# Designing a minibinder against a PaaI family thioesterase

The target is a PaaI family thioesterase from an Anaerolineales bacterium.

Target sequence: MDFSSFPPEFVQQMQTLMADGDLKLPPPIFNEMNGEFIDLDMDAKTMTVRFPVQERFQNPMGYMQGGMIAAAIDNVIGPLSFMVAAPNVTKTMEVTYLRPIPAMVTQITVKAAFVEQNGRELIFTADVMRDDGAKFAQARSVNVLLKKKRPSS

Starting binder sequence: DDRFTKDDIRKMLRLLDDLEEWARKNFKNDADRRIIEKLLDAARRELDDLLANLDDPDDDSVGRLIFIFTFLFAFFFSNERREDAEARRRRRRR

A model of the two together, with the target as the first chain:
Amino acid sequence: MDFSSFPPEFVQQMQTLMADGDLKLPPPIFNEMNGEFIDLDMDAKTMTVRFPVQERFQNPMGYMQGGMIAAAIDNVIGPLSFMVAAPNVTKTMEVTYLRPIPAMVTQITVKAAFVEQNGRELIFTADVMRDDGAKFAQARSVNVLLKKKRPSS
Amino acid sequence: DDRFTKDDIRKMLRLLDDLEEWARKNFKNDADRRIIEKLLDAARRELDDLLANLDDPDDDSVGRLIFIFTFLFAFFFSNERREDAEARRRRRRR
């Protein structure tokens, strides 16, 4: 990857910061699905990502597979959750498939929102939409905060 | 020591200023610039909070900064791929 168009000190600081992290950035599945970041609203705590609907994600009838729709949703909730909360993992995700995504649909837009924290549980919702805003699916995710490491001093 | 100093944080804030200026010069699409501005604002908020709370830092602030910067990089790479693809299509049509 060529960073020559970026300020050199920025690249150096990013490399130093990421060397201390345990994070795989960007997540391989996000790149595999060709996610395009559309919007982030830190006040509303929402994130919007567009995904092309790739033929290999479709079932034999040409509809996008429900599991791949869920993966698209989780690829937005996950990053949003790390921006608005402490490190966490998905405990449950409930997806309601309102209508199929047929082969003629070339892209979907996923908007995730943080709803609330209840103890160690974080509640998120997401909508999967067509370009005009009509919904294909919606989801509710319960994520659980990871146990913090104690300082070793 | 794996914690940031005040100087580290101020250096990163200056780098965000440089990136904002770089983005103004290099991103011509208004929508792309607006998304970049939102990501830069998010990073700045986290750095300001970290600087204000350096004596009792929130361990999660560094993780959030990593994700914000990762999405900045992902956005830059996605934009370059679109521009390269459009340039190739224009050459084929001409």

All structures and outcomes described here are model predictions, and none has been checked by experiment.

## Design 1: Ala42→Glu, Phe76→Trp

In the starting binder, our first reference, Ala42 on helix 2 touches the target's Met42, and Phe76 on helix 3 rests against its Phe6.

The design ranks lower, with no reliable binding mode. Glutamate may sit poorly beside the target's methionine and neighboring Asp43, or tryptophan may be too bulky. The starting design remains the reference.

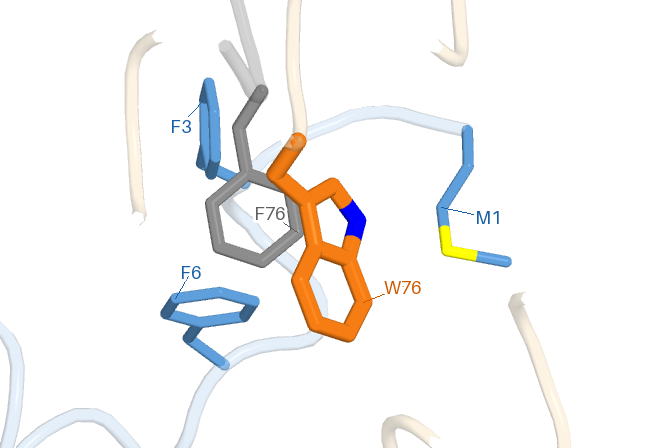
Phe76→Trp near target Met1, Phe3 and Phe6, with the old side chain gray, the new one orange and target residues blue. In every panel, a dashed line is a polar contact in that particular model; a bond that most other predictions lack is treated as absent in the text.

## Design 2: Ile35→Arg, Ala42→Leu, Phe73→Ile

Binder Ile35 lies along the target's strand at Phe37, Ile38 and Asp39, while Ala42 meets target Met42. Phe73 sits among the target's Phe3, Phe6, Phe10 and Met14.

The ranking is essentially unchanged, so the reference stays. The binder shifts: Arg35 pairs with target Glu36 but approaches the positive Arg50, Leu42 reaches target Leu40, and Ile73 meets Met14 and Leu25. Helix 1 gains contacts as helix 3 loses some, perhaps an even trade.

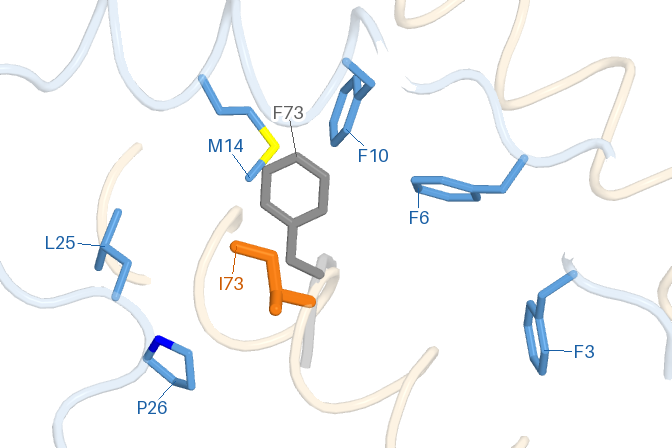
Phe73→Ile with target Phe3, Phe6, Phe10, Met14, Leu25 and Pro26.

## Design 3: Leu39→His, Asp60→Ser

Binder Leu39 touches target Leu40. Asp60, on helix 3, contacts the target's Ala86 and forms a salt bridge with its Lys148.

This pair underperforms in silico and is dropped. The model cannot place it with confidence. Histidine brings polarity to a hydrophobic contact and serine cannot form the salt bridge, so either could be responsible.

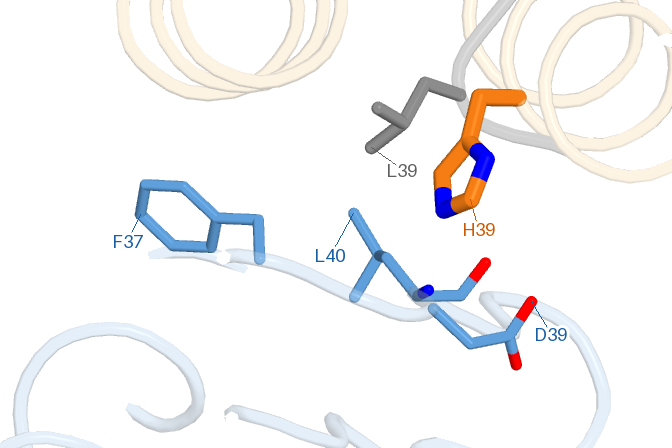
Leu39→His beside target Phe37, Asp39 and Leu40.

## Design 4: Asp2→Tyr, Leu15→Ile

Binder Asp2, in the opening loop, has no steady partner. Leu15 on helix 1 leans against the target's Glu9 and Gln13.

Predicted affinity hardly moves, and the reference is retained. Tyr2 only grazes target Ser152, Ile15 has no lasting contact, and the bridge from binder Asp60 to target Lys148 disappears. The lost contacts seem to contribute little here.

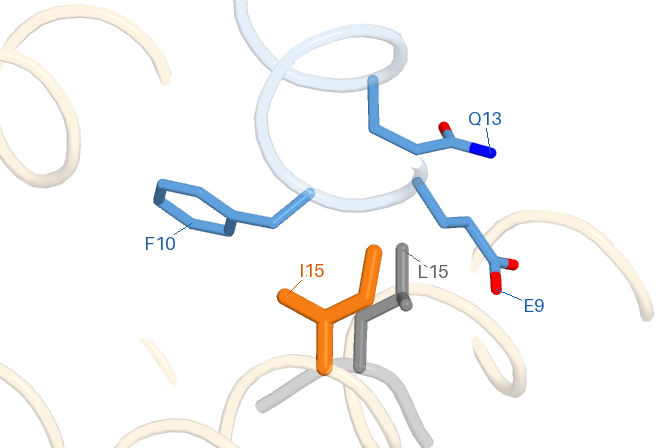
Leu15→Ile near target Glu9, Phe10 and Gln13.

## Design 5: Trp22→Tyr, Leu39→Phe, Phe73→Leu

Binder Trp22 on helix 1 touches target Ser5, Leu39 touches target Leu40, and Phe73 occupies the target's cluster of Phe3, Phe6, Phe10 and Met14.

The design is expected to be a stronger binder and becomes the reference. Tyr22 meets target Met1, Leu73 keeps only Phe6, and Phe39 spans Phe37, Leu40 and Met83. A ring bridging the target's strand and helix is a plausible source of the gain, though no design isolates it.

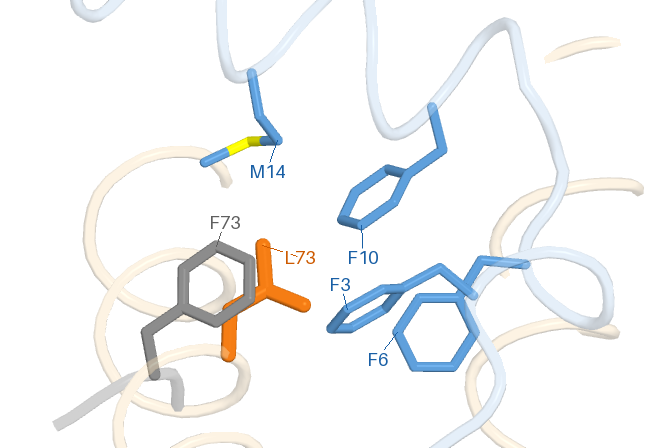
Phe73→Leu with target Phe3, Phe6, Phe10 and Met14.

## Design 6: Tyr22→Glu, Arg34→Lys, Lys38→Met

Binder Tyr22 contacts target Met1, while Arg34 on helix 2 has no regular partner. Lys38 pairs with the target's Asp39 and lies against its Leu40.

The variant ranks far worse, has no dependable pose and is discarded. Methionine preserves much of lysine's greasy stem but lacks the charge that complements the aspartate. Replacing the ring at binder position 22 with an acid could also hurt.

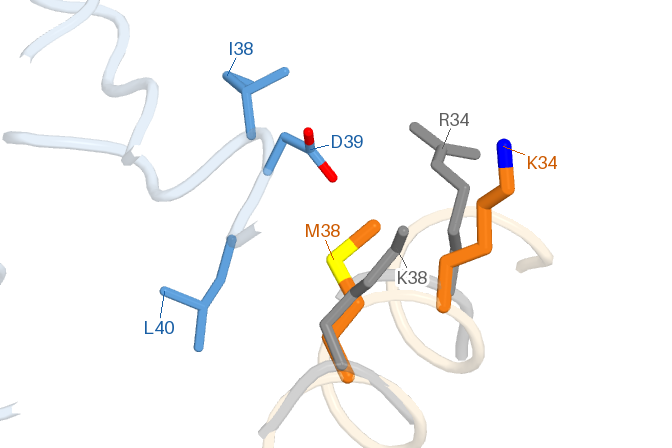
Lys38→Met and Arg34→Lys, overlaid on the earlier design's pose, with target Ile38, Asp39 and Leu40.

## Design 7: Lys38→Glu, Ile66→Pro, Phe71→Leu

Binder Lys38 bridges to target Asp39. On helix 3, Ile66 contacts the target's Met14 and Leu17, and Phe71 its Pro26 and Phe37.

These mutations are expected to reduce affinity sharply and are not kept. The docking becomes uncertain, and each is suspect: glutamate would repel the aspartate, proline disrupts helical hydrogen bonding, and leucine offers less surface than phenylalanine.

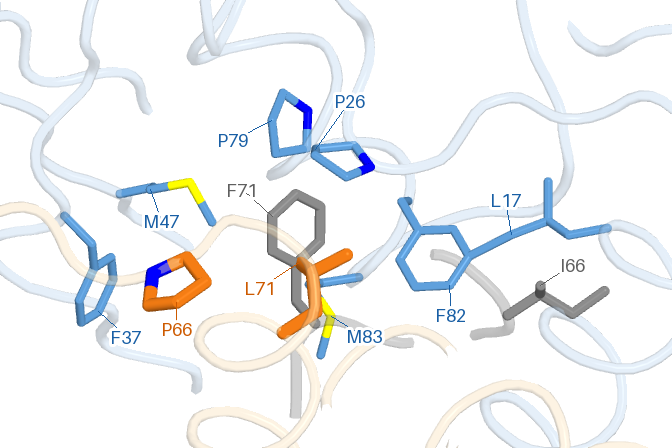
Phe71→Leu and Ile66→Pro with target Leu17, Pro26, Phe37, Met47, Pro79, Phe82 and Met83.

## Design 8: Phe39→Met, Ala42→Glu, Arg64→Gln

Binder Phe39 covers the target's Phe37, Leu40 and Met83, and Ala42 touches its Met42. Arg64 on helix 3 merely brushes target residues Phe82 to Ala85.

The design ranks much lower and is set aside, again without a convincing complex. Flexible methionine may fill the patch less well than a rigid ring, and glutamate at binder position 42 has now accompanied a decline twice.

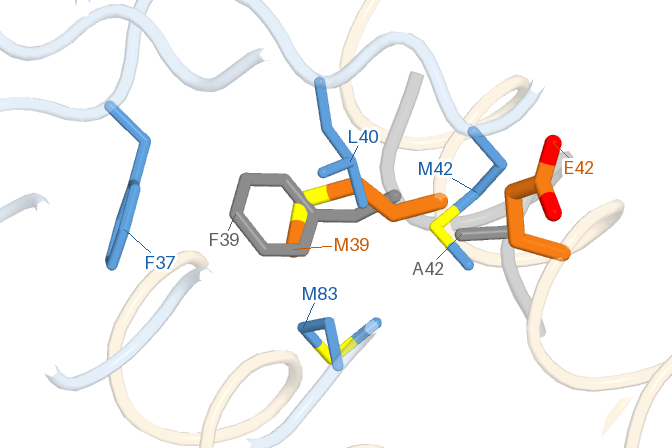
Phe39→Met and Ala42→Glu with target Phe37, Leu40, Met42 and Met83.

## Design 9: Phe39→Met, Phe77→Gln, Glu80→Arg

Binder Phe39 sits in the same hydrophobic patch. Further along helix 3, Phe77 touches target Phe3, and Glu80 hydrogen-bonds to the backbone of target Met1.

This combination underperforms badly in silico, leaving the reference in place. No trustworthy pose emerges. Losing the Phe39 ring is the thread shared with design 8, although the charge reversal at binder position 80 could matter too.

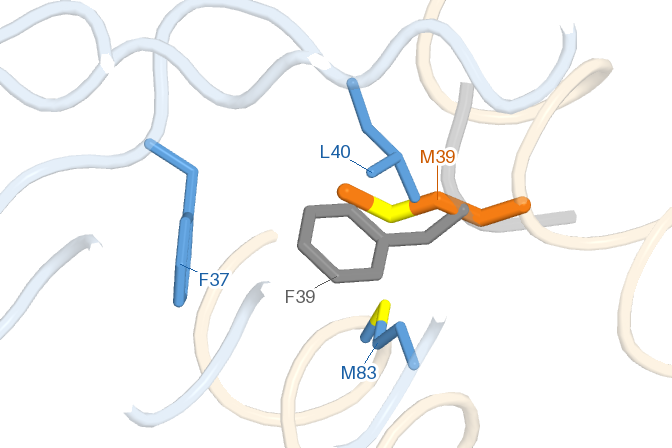
Phe39→Met against target Phe37, Leu40 and Met83.

## Design 10: Phe39→Asp, Glu80→Arg

The binder again gives up Phe39, which contacts target Phe37, Leu40 and Met83, and Glu80, which bonds to the target's Met1 backbone.

It is expected to be a far weaker binder and is rejected. Its position on the target is unresolved. Burying aspartate among hydrophobic side chains should be costly, but Arg80 recurs as well and may share the blame.

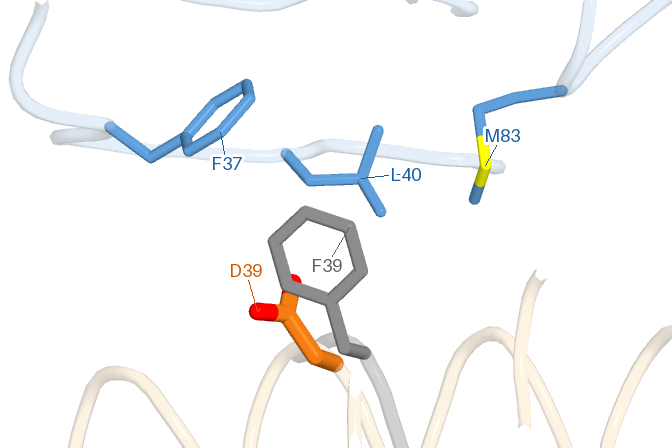
Phe39→Asp, superimposed on the earlier design's pose, with target Phe37, Leu40 and Met83.

## Design 11: Phe39→Tyr, Arg45→Lys, Ile66→Leu

Binder Phe39 contacts the target's Phe37, Leu40 and Met83. Arg45 on helix 2 lies against target Met42 and pairs with Asp43, while Ile66 meets target Met14 and Leu17.

The design ranks far lower, so the reference holds. Although all three mutations are conservative, the model finds no secure placement. Tyrosine's hydroxyl may be unwelcome in the nonpolar patch, or the other two sites may demand a precise shape.

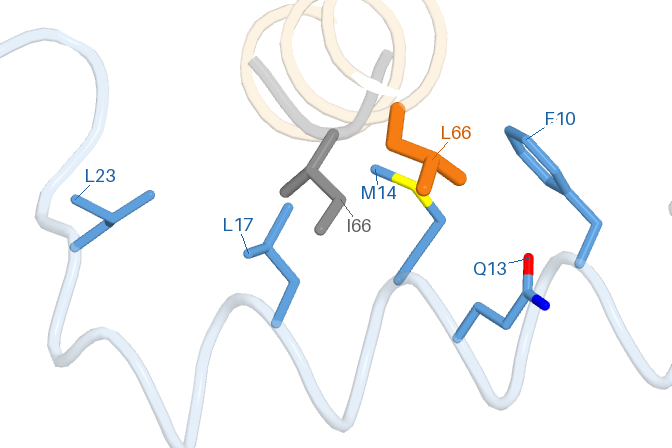
Ile66→Leu with target Phe10, Gln13, Met14, Leu17 and Leu23.

## Design 12: Lys11→Leu, Gly63→Leu, Thr70→Ile

Neither binder Lys11 on helix 1 nor Gly63 on helix 3 contacts the target consistently. Thr70 touches the target's Met18 and Leu25.

Together the mutations are expected to enhance affinity, and all enter the reference. Leu11 reaches target Pro7, Leu63 reaches Pro87, and Ile70 adds Met14 to the threonine's partners. Each puts hydrocarbon against nonpolar surface, and replacing glycine may also steady the helix.

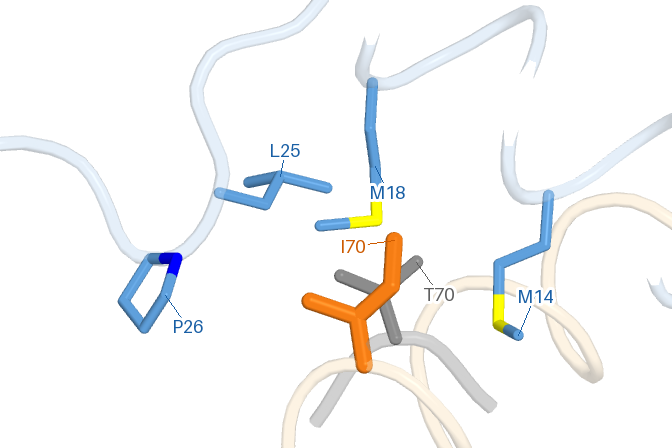
Thr70→Ile with target Met14, Met18, Leu25 and Pro26.

## Design 13: Phe67→Val, Phe77→Asp

Binder Phe67 on helix 3 contacts the target's Leu23, Leu25 and Phe82. Phe77 by now has no stable partner.

This design outperforms the reference in silico and replaces it. Val67 retains target Leu25 and Phe82, Asp77 just skims Met1, and binder Phe71 gains Leu25 and Pro26. The smaller valine may let helix 3 settle more snugly, while aspartate replaces an apparently idle hydrophobic ring.

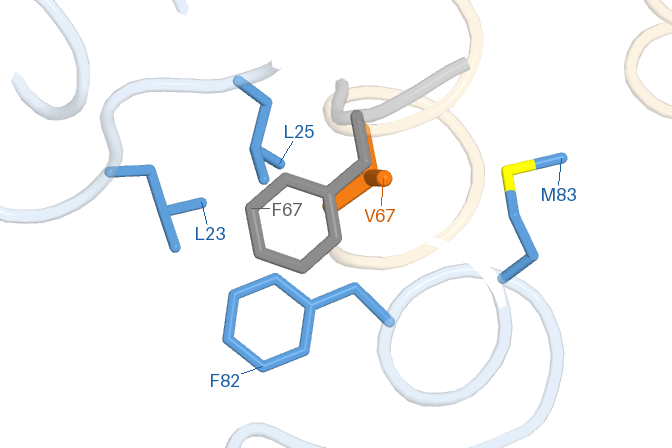
Phe67→Val with target Leu23, Leu25, Phe82 and Met83.

## Design 14: Asp60→Leu, Leu65→Val, Phe71→Glu

Binder Asp60 touches target Ala86 and pairs with Lys148, and Leu65 contacts target Phe10. Phe71 nestles among the target's Leu25, Pro26, Phe37, Pro79 and Met83.

The result ranks much worse and is not adopted. Leu60 keeps Ala86 without the salt bridge, Val65 loses Phe10, and Glu71 holds only Pro79 and Met83. A charge in that hydrophobic pocket is probably the largest penalty, though it is not tested alone.

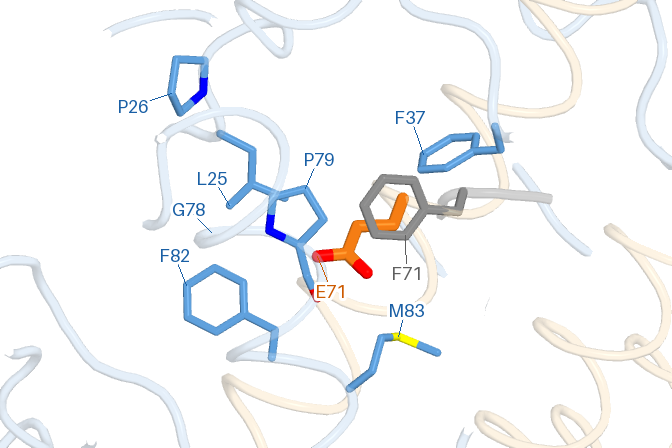
Phe71→Glu with target Leu25, Pro26, Phe37, Gly78, Pro79, Phe82 and Met83.

## Design 15: Asp8→Gln, Arg45→Glu, Leu65→Ala

Binder Asp8 on helix 1 touches target Pro7, close to the like-charged Glu9. Arg45 engages the side chain and backbone of target Met42 and bridges to Asp43. Leu65 contacts target Phe10.

A large drop in affinity is predicted, and the reference stands. None of the new side chains keeps a steady contact. Any relief of repulsion at binder position 8 is presumably outweighed by reversing the charge facing Asp43 and withdrawing from Phe10.

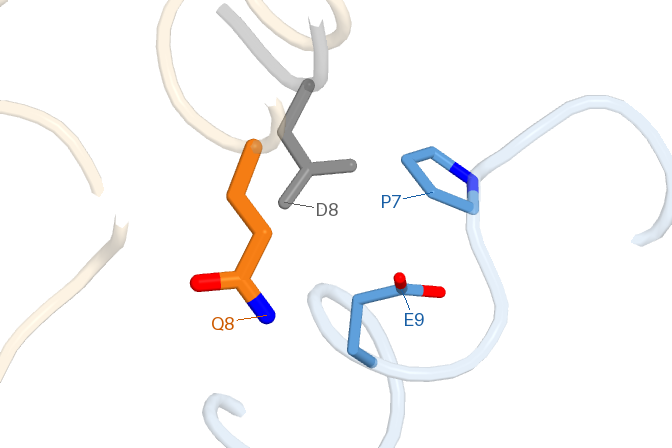
Asp8→Gln near target Pro7 and Glu9.

## Design 16: Leu15→Ser, Lys38→Val, Glu80→Val

Binder Leu15 now rests on the target's Ser5 and Phe6. Lys38 holds target Asp39 and Leu40, and Glu80 makes only glancing contact with target Met1.

The design is expected to be a much weaker binder and is abandoned. Its binding mode is uncertain. Serine offers Phe6 little hydrophobic surface, and valine, like the earlier Lys38 replacements, cannot pair with Asp39.

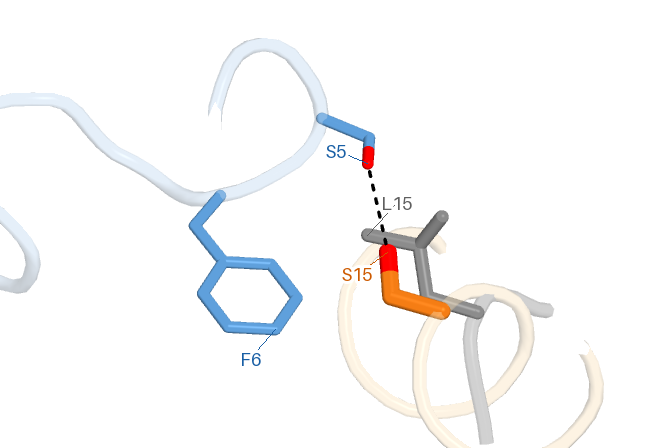
Leu15→Ser beside target Ser5 and Phe6.

## Design 17: Leu15→Ile, Phe75→Val, Ser78→Gln

Binder Leu15 contacts target Ser5 and Phe6. On helix 3, Phe75 touches target Phe37, while Ser78 has no consistent partner.

The design ranks higher and takes over as the reference. Ile15 keeps Phe6 and Val75 keeps Phe37. Gln78 reaches the target's Glu36 and Phe37 and hydrogen-bonds to the latter's backbone. That bond is an attractive explanation, perhaps helped by room the valine frees, but the contributions cannot be separated.

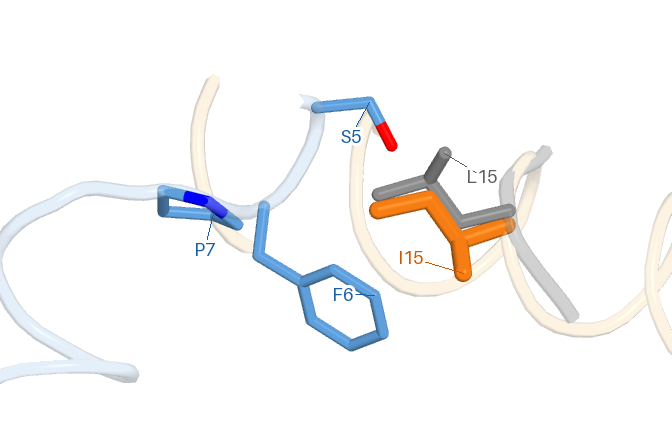
Leu15→Ile with target Ser5, Phe6 and Pro7.

## Design 18: Asp18→Asn, Leu19→Phe, Arg82→Lys

On binder helix 1, Asp18 makes no lasting contact and Leu19 touches target Met1. Arg82 on helix 3 forms a salt bridge with target Glu36.

The design ranks level with the reference and is not carried forward. Asn18 stays unengaged and Lys82 preserves the bridge. Phe19 adds target Phe6, but binder Phe69 loses target Phe3, which may cancel the benefit.

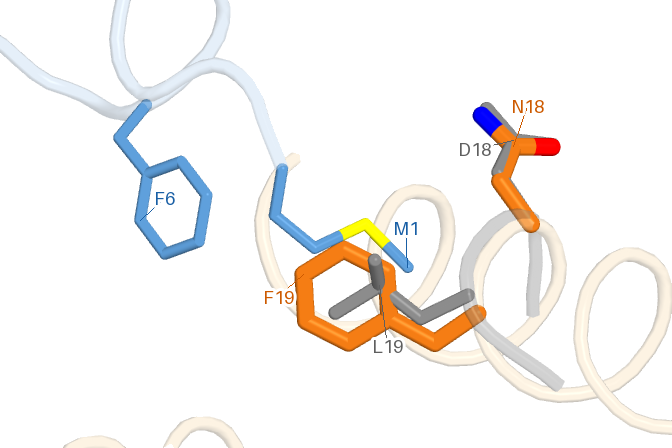
Leu19→Phe and Asp18→Asn with target Met1 and Phe6.

## What the target wants from a binder

Design 17 is the best overall, combining the mutations of designs 5, 12, 13 and 17. It ranks far higher than the start, with a confidently predicted interface.

Final binder sequence: DDRFTKDDIRLMLRILDDLEEYARKNFKNDADRRIIEKFLDAARRELDDLLANLDDPDDDSVLRLIVIFIFLLAVFDQNERREDAEARRRRRRR

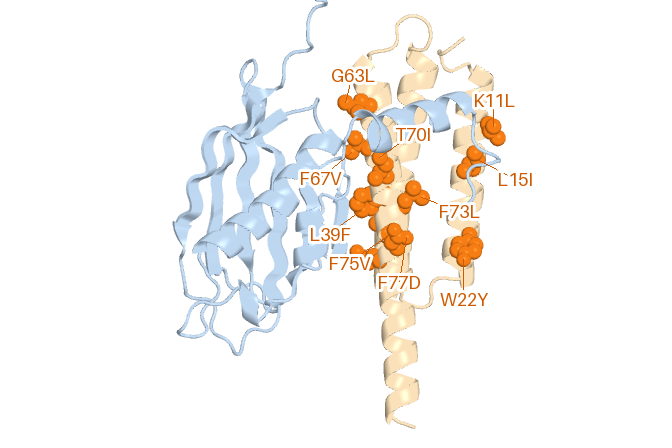
The final complex, with the target pale blue, the binder pale orange and side chains that differ from the start as orange spheres.

Since mutations always came in groups, preferences at single positions are inferences. The predictions favor a hydrophobic core, with binder Phe39 against target Phe37, Leu40 and Met83, and binder Phe71 in the adjoining pocket that includes Leu25, Pro26 and Pro79. Aliphatic side chains suit binder positions 63, 65, 66, 67 and 70, which cover the target's Phe10–Met18 helix, Leu25, Phe82 and Pro87. Binder Leu11, Met12, Ile15, Phe69 and Leu73 extend this nonpolar surface over the target's N-terminal segment. Bigger is not always better, as the phenylalanines at binder positions 67, 73 and 75 all shrank in improved designs.

Around this core, the predictions favor positive residues facing the target's acids: binder Lys38 for Asp39, Arg45 for Asp43, and arginine or lysine at 82 for Glu36. Binder Gln78 adds a backbone hydrogen bond to target Phe37.

They argue against polar or charged groups at binder positions 39 and 71, acids at 38, 42 and 45, shortening Leu65, and proline within helix 3. Even conservative swaps deserve caution at Phe39, Lys38, Arg45, Ile66 and Phe71, because every design that replaced one of them ranked far lower.